A review of nanobody mutations against an archaeal META domain protein

The starting design was a 122-residue nanobody (VHH) that lay against the strands of a META domain-containing protein from a Methanomassiliicoccales archaeon. All structures and outcomes here were computed, and none was confirmed by experiment. Numbering is sequential along each chain and follows no antibody scheme.

Target: MNSNKSSLPVIDRIWSLEEMVLGKRTLKAEKGLFTLFLEVDGNARMRVDCNRAHGSYRLRKDSLSFGPLAATRAYCGGESLHDHFLQLIEATHSYKIQGDRLTLISLDGMLIFSPLG

Starting design: QVQLQESGGGSVQPGGSLTLSCAASGYLKNVLSMGWFRQAPGKENEGVAAIAIDTGKITYADSVKGRFTISRDNAKDTVYLRMNSLKPEDTAIYYCASFNWDYETGRVLSYWGQGTQVTVSS

Co-folded model of the target and the binder:
């Protein structure tokens, strides 16, 4: 039993994207527009702007990766972060929880989430 | 605060080798990731290689796997990029970057060096 103040559980929680770091750029996301939910059975479910996506995930102590994603393919507009979000999800290799924030880490950037509920 | 200084850039012929170094001043506390990006003329900045500081996990861009090696000298807070089998396509300004967690704002802050030019031409 962990008696210490621990980070929020990563799985079984709806995460909403706050910011996307792409190289030198930091891009803000509207609450609820990009979400991540890691189901206990190994499935990840996502809202990706006007689309939905799902795929498998693998979570270890300090690593997180996603299998191939199946997504709906509506056009969300030219200013949408849709393609960048999927790129960073697919490239994710690790994660960190700090306070109430989940950060997904890849070579090209980072996705910073907060709890939706 | 972390300050980053790159060195080791230059001109080489195709097939040549260069080693870049990046000295980080200050401390590595709260660093999530440290590594190298590059920007060729007319192209966007792209990640080349990185080390996740807490775990030591190393990641490479597909275009450089098997040719480039990132390493870190724990004693000197220095990150290196050994570049072998260089191609004209590797010509770019190479930047050292550090991505740090800022507990006061709950955000990731990025720190960047000034860049060092690598030119691969015949």
């Amino acid at each position: 039993m962990n008696s210490n103040k621990s980070s929020l559980p990563v799985i079984d929680r709806i995460w909403s994207l706050e910011e996307m770091v792409l190289g030198k750029r930091t891009l803000k996301a509207e609450k609820g527009l990009f979400t991540l939910f890691l189901e206990v059975d190994g499935n990840a479910r996502m809202r990706v702007d006007c689309n939905r996506a799902h795929g498998s995930y693998r979570l270890r102590k300090d690593s997180l990766s996603f299998g191939p994603l199946a997504a709906t393919r509506a056009y969300c507009g030219g200013e949408s972060l849709h393609d960048h979000f999927l790129q960073l999800i697919e490239a994710t290799h690790s994660y960190k929880i700090q306070g109430d924030r989940l950060t997904l880490i890849s070579l090209d950037g980072m996705l910073i989430f907060s709890p939706l509920g | 605060q972390v300050q980053l200084q790159e060195s080791g850039g230059g001109s080489v012929q195709p097939g040549g080798s260069l080693t870049l170094s990046c000295a980080a001043s200050g401390y590595l506390k709260n660093v999530l990731s440290m590594g190298w990006f590059r920007q060729a003329p007319g192209k966007e900045n792209e990640g080349v290689a990185a080390i996740a500081i807490d775990t030591g996990k190393i990641t490479y861009a597909d275009s450089v796997k098997g040719r480039f090696t990132i390493s870190r000298d724990n004693a000197k807070d220095t990150v290196y990029l050994r570049m072998n089998s260089l191609k004209p396509e590797d010509t770019a300004i190479y930047y050292c970057a550090s991505f740090n967690w800022d507990y006061e704002t709950g955000r990731v802050l990025s720190y960047w060096g000034q860049g060092t030019q690598v030119t691969v031409s015949s």

The binder's Leu32 in CDR1 and Phe99 and Val108 in CDR3 gathered around the target's Met110, in a nonpolar patch with Val21 and Ile112. Elsewhere, CDR3 reached the target's Glu19, Gln98 and Arg101, while CDR2 met its Asp62, His93 and Lys96. The framework's Phe37 and Trp112 rested on the target loop around Gly23. Each step made one mutation in the parent sequence, meaning the best design up to that point.

Step 1. Lysine was put in place of CDR3's Trp101, which had packed against the target's Gln98 and Arg101. With lysine there, the target was predicted to be engaged far worse than by the parent sequence. The lysine hydrogen-bonded to the target's Thr103 but lost the ring's packing. Giving up a broad surface and bringing positive charge near the target's Arg101 probably both hurt.

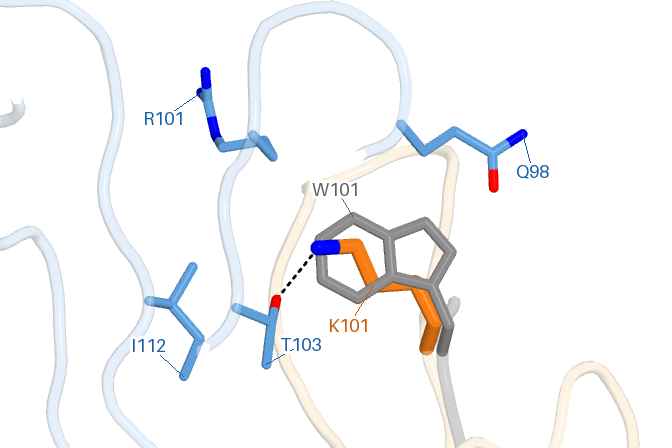
Lysine in place of Trp101, with the old side chain gray, the new one orange and the target's Gln98, Arg101, Thr103 and Ile112 blue. In every panel, a dashed line is a polar contact in that particular model; the text follows the consensus of the predictions, so the two can differ.

Step 2. Leucine went in place of CDR3's Tyr103, a hydrogen-bond partner of the target's Gln98. As modeled, this appeared to impair binding. Leucine only grazed Gln98, and the binder's Phe37 came off the target's Gly23. Leucine's side chain cannot hydrogen-bond, but this step alone could not show whether that was the cause.

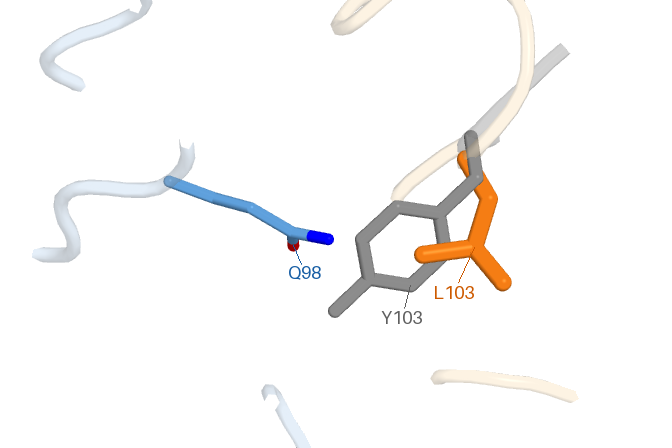
Leucine in place of Tyr103, with the target's Gln98.

Step 3. Proline was tried in place of the same Tyr103, the partner of the target's Gln98. If this mutation were made, binding would probably be about unchanged, and the parent sequence was kept. Proline made no lasting target contact, and the binder's Thr59 stopped packing on the target's His93. The tyrosine's hydrogen bond therefore looked dispensable, and the contacts did not explain why leucine fared worse.

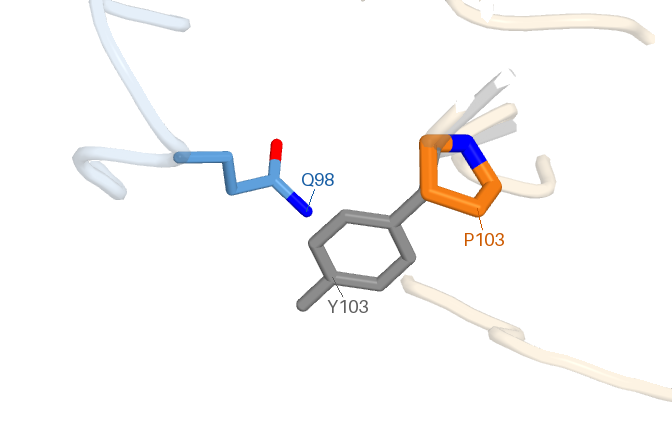
Proline in place of Tyr103, with the target's Gln98.

Step 4. Tyrosine was put in place of CDR2's Asp54, which had formed a salt bridge with the target's Lys96. Under this mutation, predicted binding was far worse. The tyrosine merely brushed the target's Asp62, so a charge pair had been traded for almost nothing, the likely source of the loss.

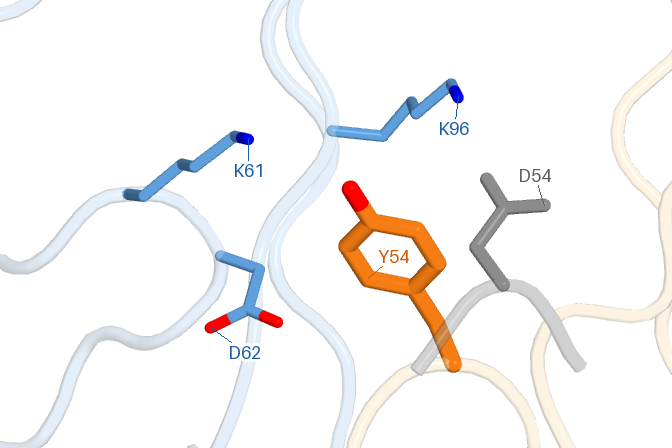
Tyrosine in place of Asp54, with the target's Lys61, Asp62 and Lys96.

Step 5. Glutamine went in place of CDR1's Ser33, which had only skimmed the target's Met110. Predicted binding under this mutation was improved, and the variant became the parent sequence. The longer side chain hydrogen-bonded to the backbone of the target's Ser106, apparently reaching a polar group that serine could not. The gain came even though the binder's Tyr103 lost its bond to the target's Gln98.

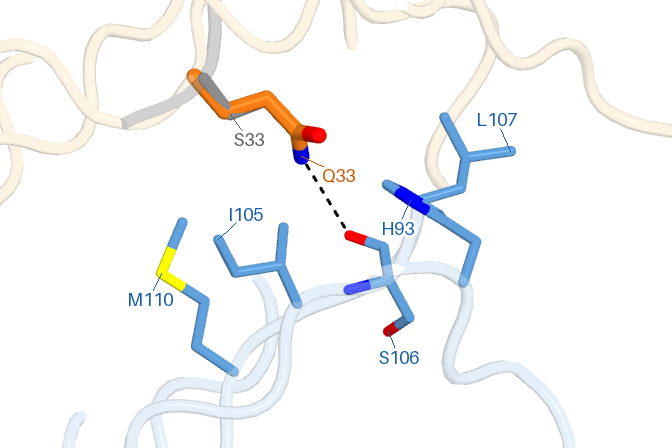
Glutamine in place of Ser33, with the target's His93, Ile105, Ser106, Leu107 and Met110.

Step 6. Tryptophan was put in place of CDR3's Phe99, which had rested on the target's Val21 and Met110. The variant was predicted to engage the target less strongly than the parent sequence did. The larger ring kept those contacts and added the target's Asp108 and Gly109. Touching more did not help, perhaps because the ring crowded a space that phenylalanine already filled.

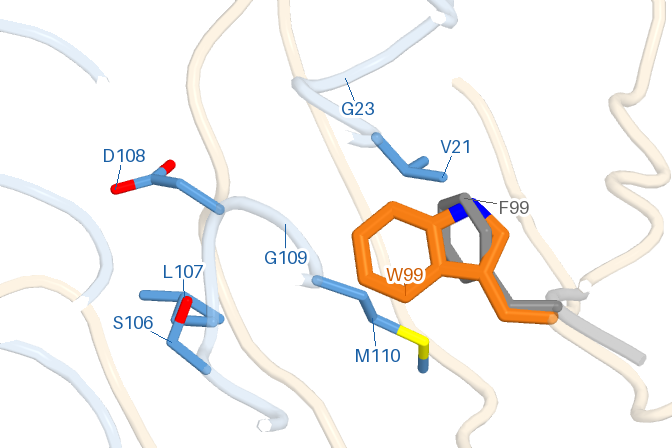
Tryptophan in place of Phe99, with the target's Val21, Asp108, Gly109 and Met110.

Step 7. Valine went in place of Phe99, the ring lying over the target's Val21 and Met110. With valine there, the target was predicted to be engaged far worse than by the parent sequence. Valine reached only Met110, and the binder's Leu32 lost its hold on that residue. Other contacts shifted too, including a new salt bridge from the binder's Glu44 to the target's Arg25. A side chain this short probably left the nonpolar cluster underfilled.

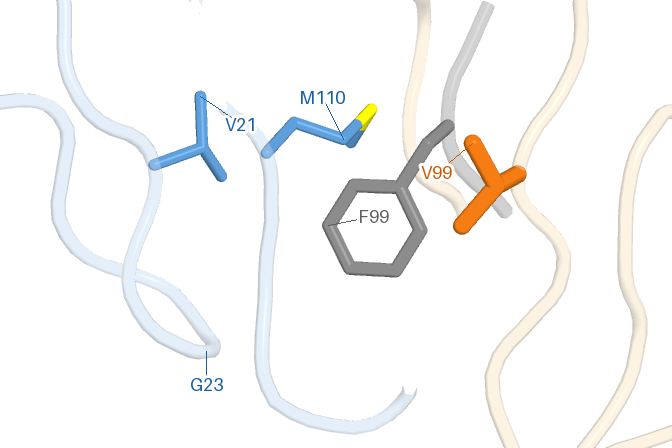
Valine in place of Phe99, with the target's Val21, Gly23 and Met110.

Step 8. Glutamate was put in place of CDR1's Leu32, which had leaned on the target's Met110. As modeled, this appeared to impair binding severely. The glutamate formed a salt bridge with the target's Lys96 and packed on its Ile105. However, the binder's Gln33 lost its backbone hydrogen bond, and its Val108 left the target's Val21. The new charge pair apparently could not pay for disturbing the nonpolar cluster and its neighbors.

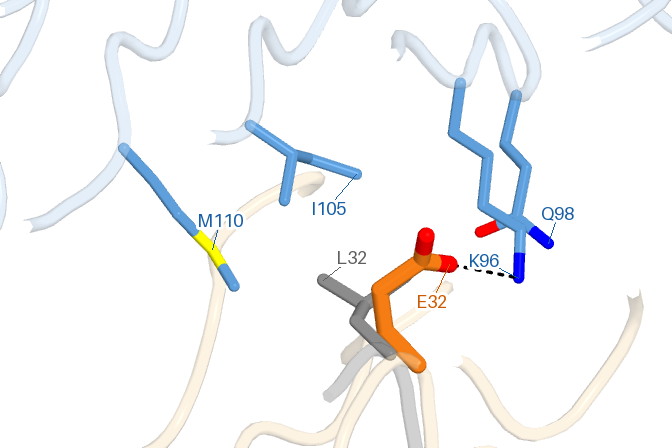
Glutamate in place of Leu32, with the target's Lys96, Gln98, Ile105 and Met110.

Step 9. Aspartate was tried in place of Phe99, which had covered the target's Val21 and Met110. If this mutation were made, binding would probably be badly compromised. Like valine, aspartate touched only Met110 and came with the loss of the binder's Leu32 contact there. The binder's Asp54 also lost its salt bridge. Since nonpolar valine had also fared far worse, the missing ring may have mattered more than the added charge.

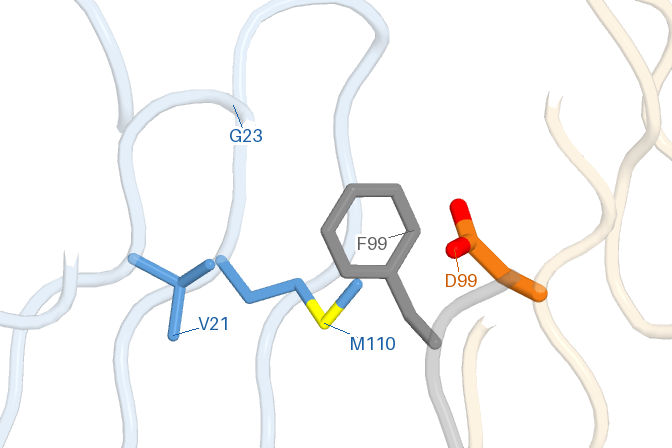
Aspartate in place of Phe99, with the target's Val21, Gly23 and Met110.

Step 10. Glycine went in place of CDR2's Ala50, which had lightly touched the target's Leu107. Under this mutation, predicted binding was essentially unaffected, and the parent sequence stayed. Glycine touched Leu107 just as lightly, while the binder's Thr59 now packed against it. The alanine's methyl group seemed to contribute little.

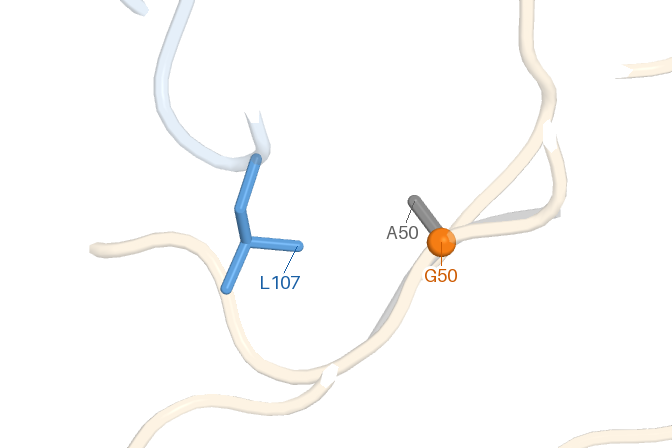
Glycine in place of Ala50, with the target's Leu107.

Step 11. Aspartate was put in place of Trp101, which in this parent sequence lay against the target's Gln98, Arg101 and Ile112. Predicted binding under this mutation was impaired. The aspartate formed salt bridges with the target's Lys96 and Arg101, and the backbone of the binder's Gly106 also bonded to that arginine. A negative charge plausibly suited this basic area better than the earlier lysine, but neither made up for the tryptophan's packing.

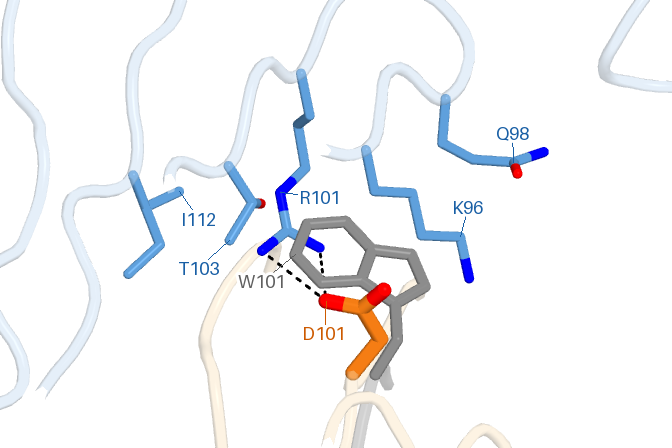
Aspartate in place of Trp101, with the target's Lys96, Gln98, Arg101 and Ile112.

Step 12. Phenylalanine went in place of CDR1's Gln33, which had hydrogen-bonded to the backbone of the target's Ser106. The variant was predicted to engage the target far less strongly than the parent sequence did. The ring packed on the target's Ile105 but could not make that bond. The binder's Leu32 also came off the target's Met110, and its Phe37 and Gly47 off the target's Asp108. The position seemed to reward a slender polar side chain over bulk.

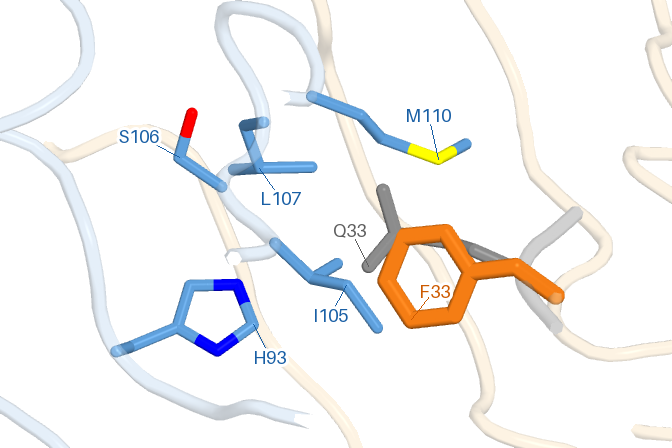
Phenylalanine in place of Gln33, with the target's Ile105, Ser106 and Met110.

Step 13. Leucine was put in place of CDR3's Arg107, which had packed and formed a salt bridge with the target's Glu19 while sitting near its like-charged Lys28. With leucine there, the target was predicted to be engaged worse than by the parent sequence. Leucine packed on the target's Glu19 and Ile112. The salt bridge was probably worth more than the added packing and any relief from repulsion.

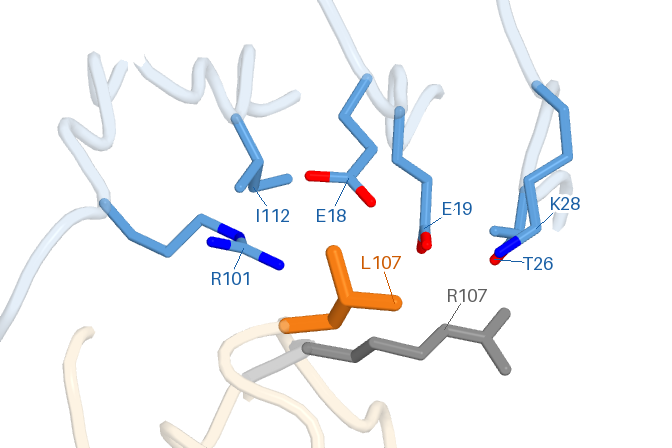
Leucine in place of Arg107, with the target's Glu19, Lys28 and Ile112.

Step 14. Valine went in place of CDR2's Ala52, which had made no consistent contact with the target. As modeled, this appeared to enhance binding, and the variant became the parent sequence. Valine lightly touched the target's His93, Ser94 and Ile105, while the binder's Phe37 left the target's Asp108. It may have filled a small gap or steadied CDR2, though such faint contacts did not fully explain the gain.

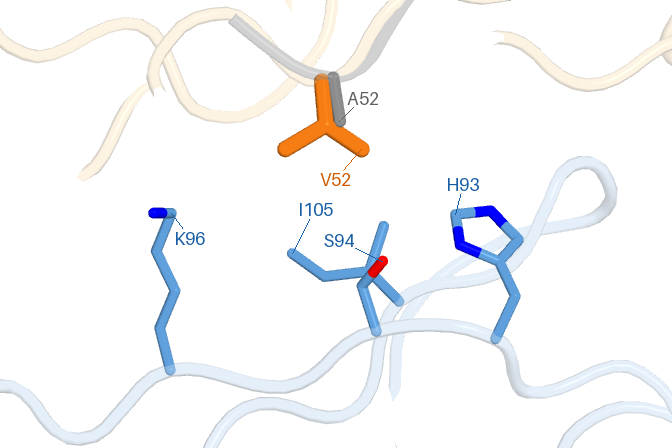
Valine in place of Ala52, with the target's His93, Ser94 and Ile105.

Step 15. Tyrosine was tried in place of Arg107, the salt-bridge partner of the target's Glu19. If this mutation were made, binding would probably be compromised. Tyrosine packed on Glu19 and hydrogen-bonded to the target's Glu18. The binder's Gly106 gained a backbone bond to the target's Arg101, but its Trp101 lost the target's Ile112. As with leucine, a neutral side chain seemed a poor substitute for the charge pair.

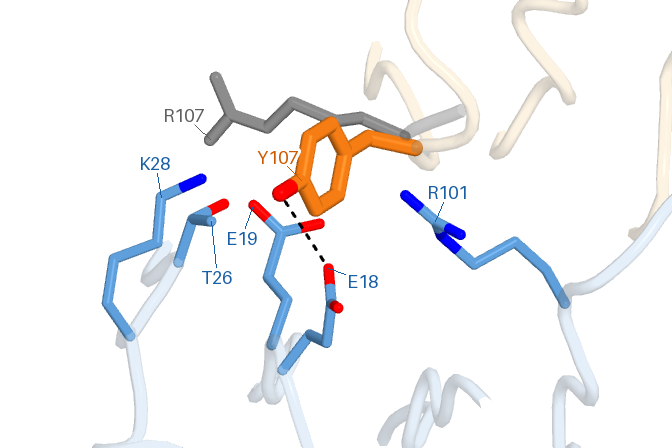
Tyrosine in place of Arg107, with the target's Glu18, Glu19 and Lys28.

Step 16. Isoleucine was put in place of CDR3's Val108, which had nestled against the target's Val21, Met110 and Ile112. Under this mutation, predicted binding was about the same, and valine was retained. Isoleucine met the same residues, suggesting that the patch had room for an extra carbon but gained nothing from it.

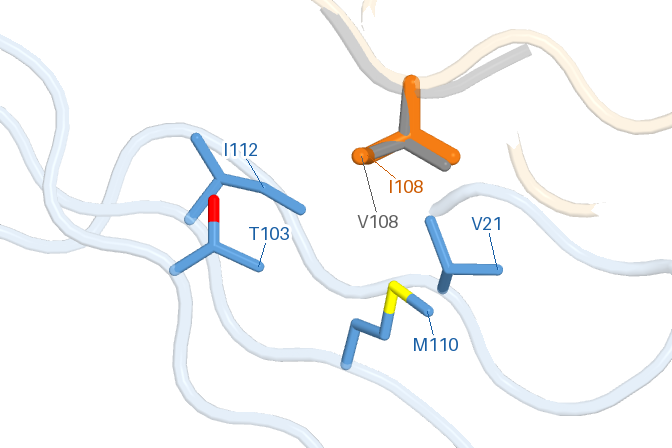
Isoleucine in place of Val108, with the target's Val21, Met110 and Ile112.

The best design overall carried glutamine in place of Ser33 and valine in place of Ala52. It was predicted to bind far better than the starting design, and its interface was modeled with confidence.

Final design: QVQLQESGGGSVQPGGSLTLSCAASGYLKNVLQMGWFRQAPGKENEGVAAIVIDTGKITYADSVKGRFTISRDNAKDTVYLRMNSLKPEDTAIYYCASFNWDYETGRVLSYWGQGTQVTVSS

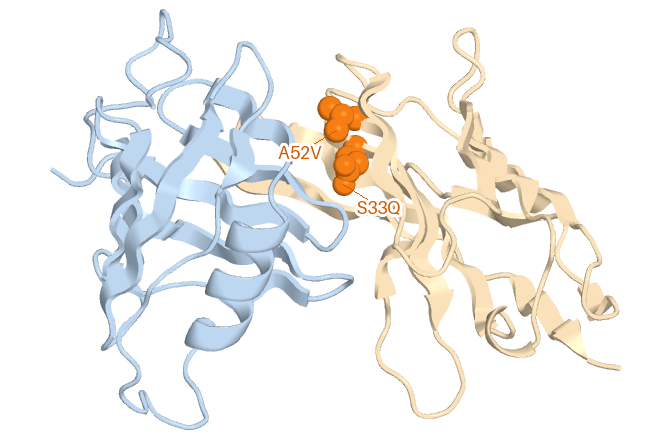
The final complex, with the target pale blue, the binder pale orange and the side chains that differ from the start as orange spheres.

Against this target, the predictions favored closely fitted nonpolar cover over its Val21, Met110 and Ile112. On the binder, that meant leucine at 32, phenylalanine at 99 and valine or isoleucine at 108, with tryptophan at 101 extending the cover to the target's Gln98 and Arg101. Around that core they favored the binder's Asp54 opposite the target's Lys96, its Arg107 opposite the target's Glu19, and its Gln33 reaching the backbone of the target's Ser106. Valine was preferred to alanine at binder position 52, while 50 tolerated glycine and 103 tolerated proline, though not leucine.

The predictions argued against shrinking or enlarging the ring at binder position 99, putting an aromatic ring at 33, or removing the charges at 54 and 107. They also disfavored trading the packing at 32 or 101 for a charge, even where a new salt bridge formed.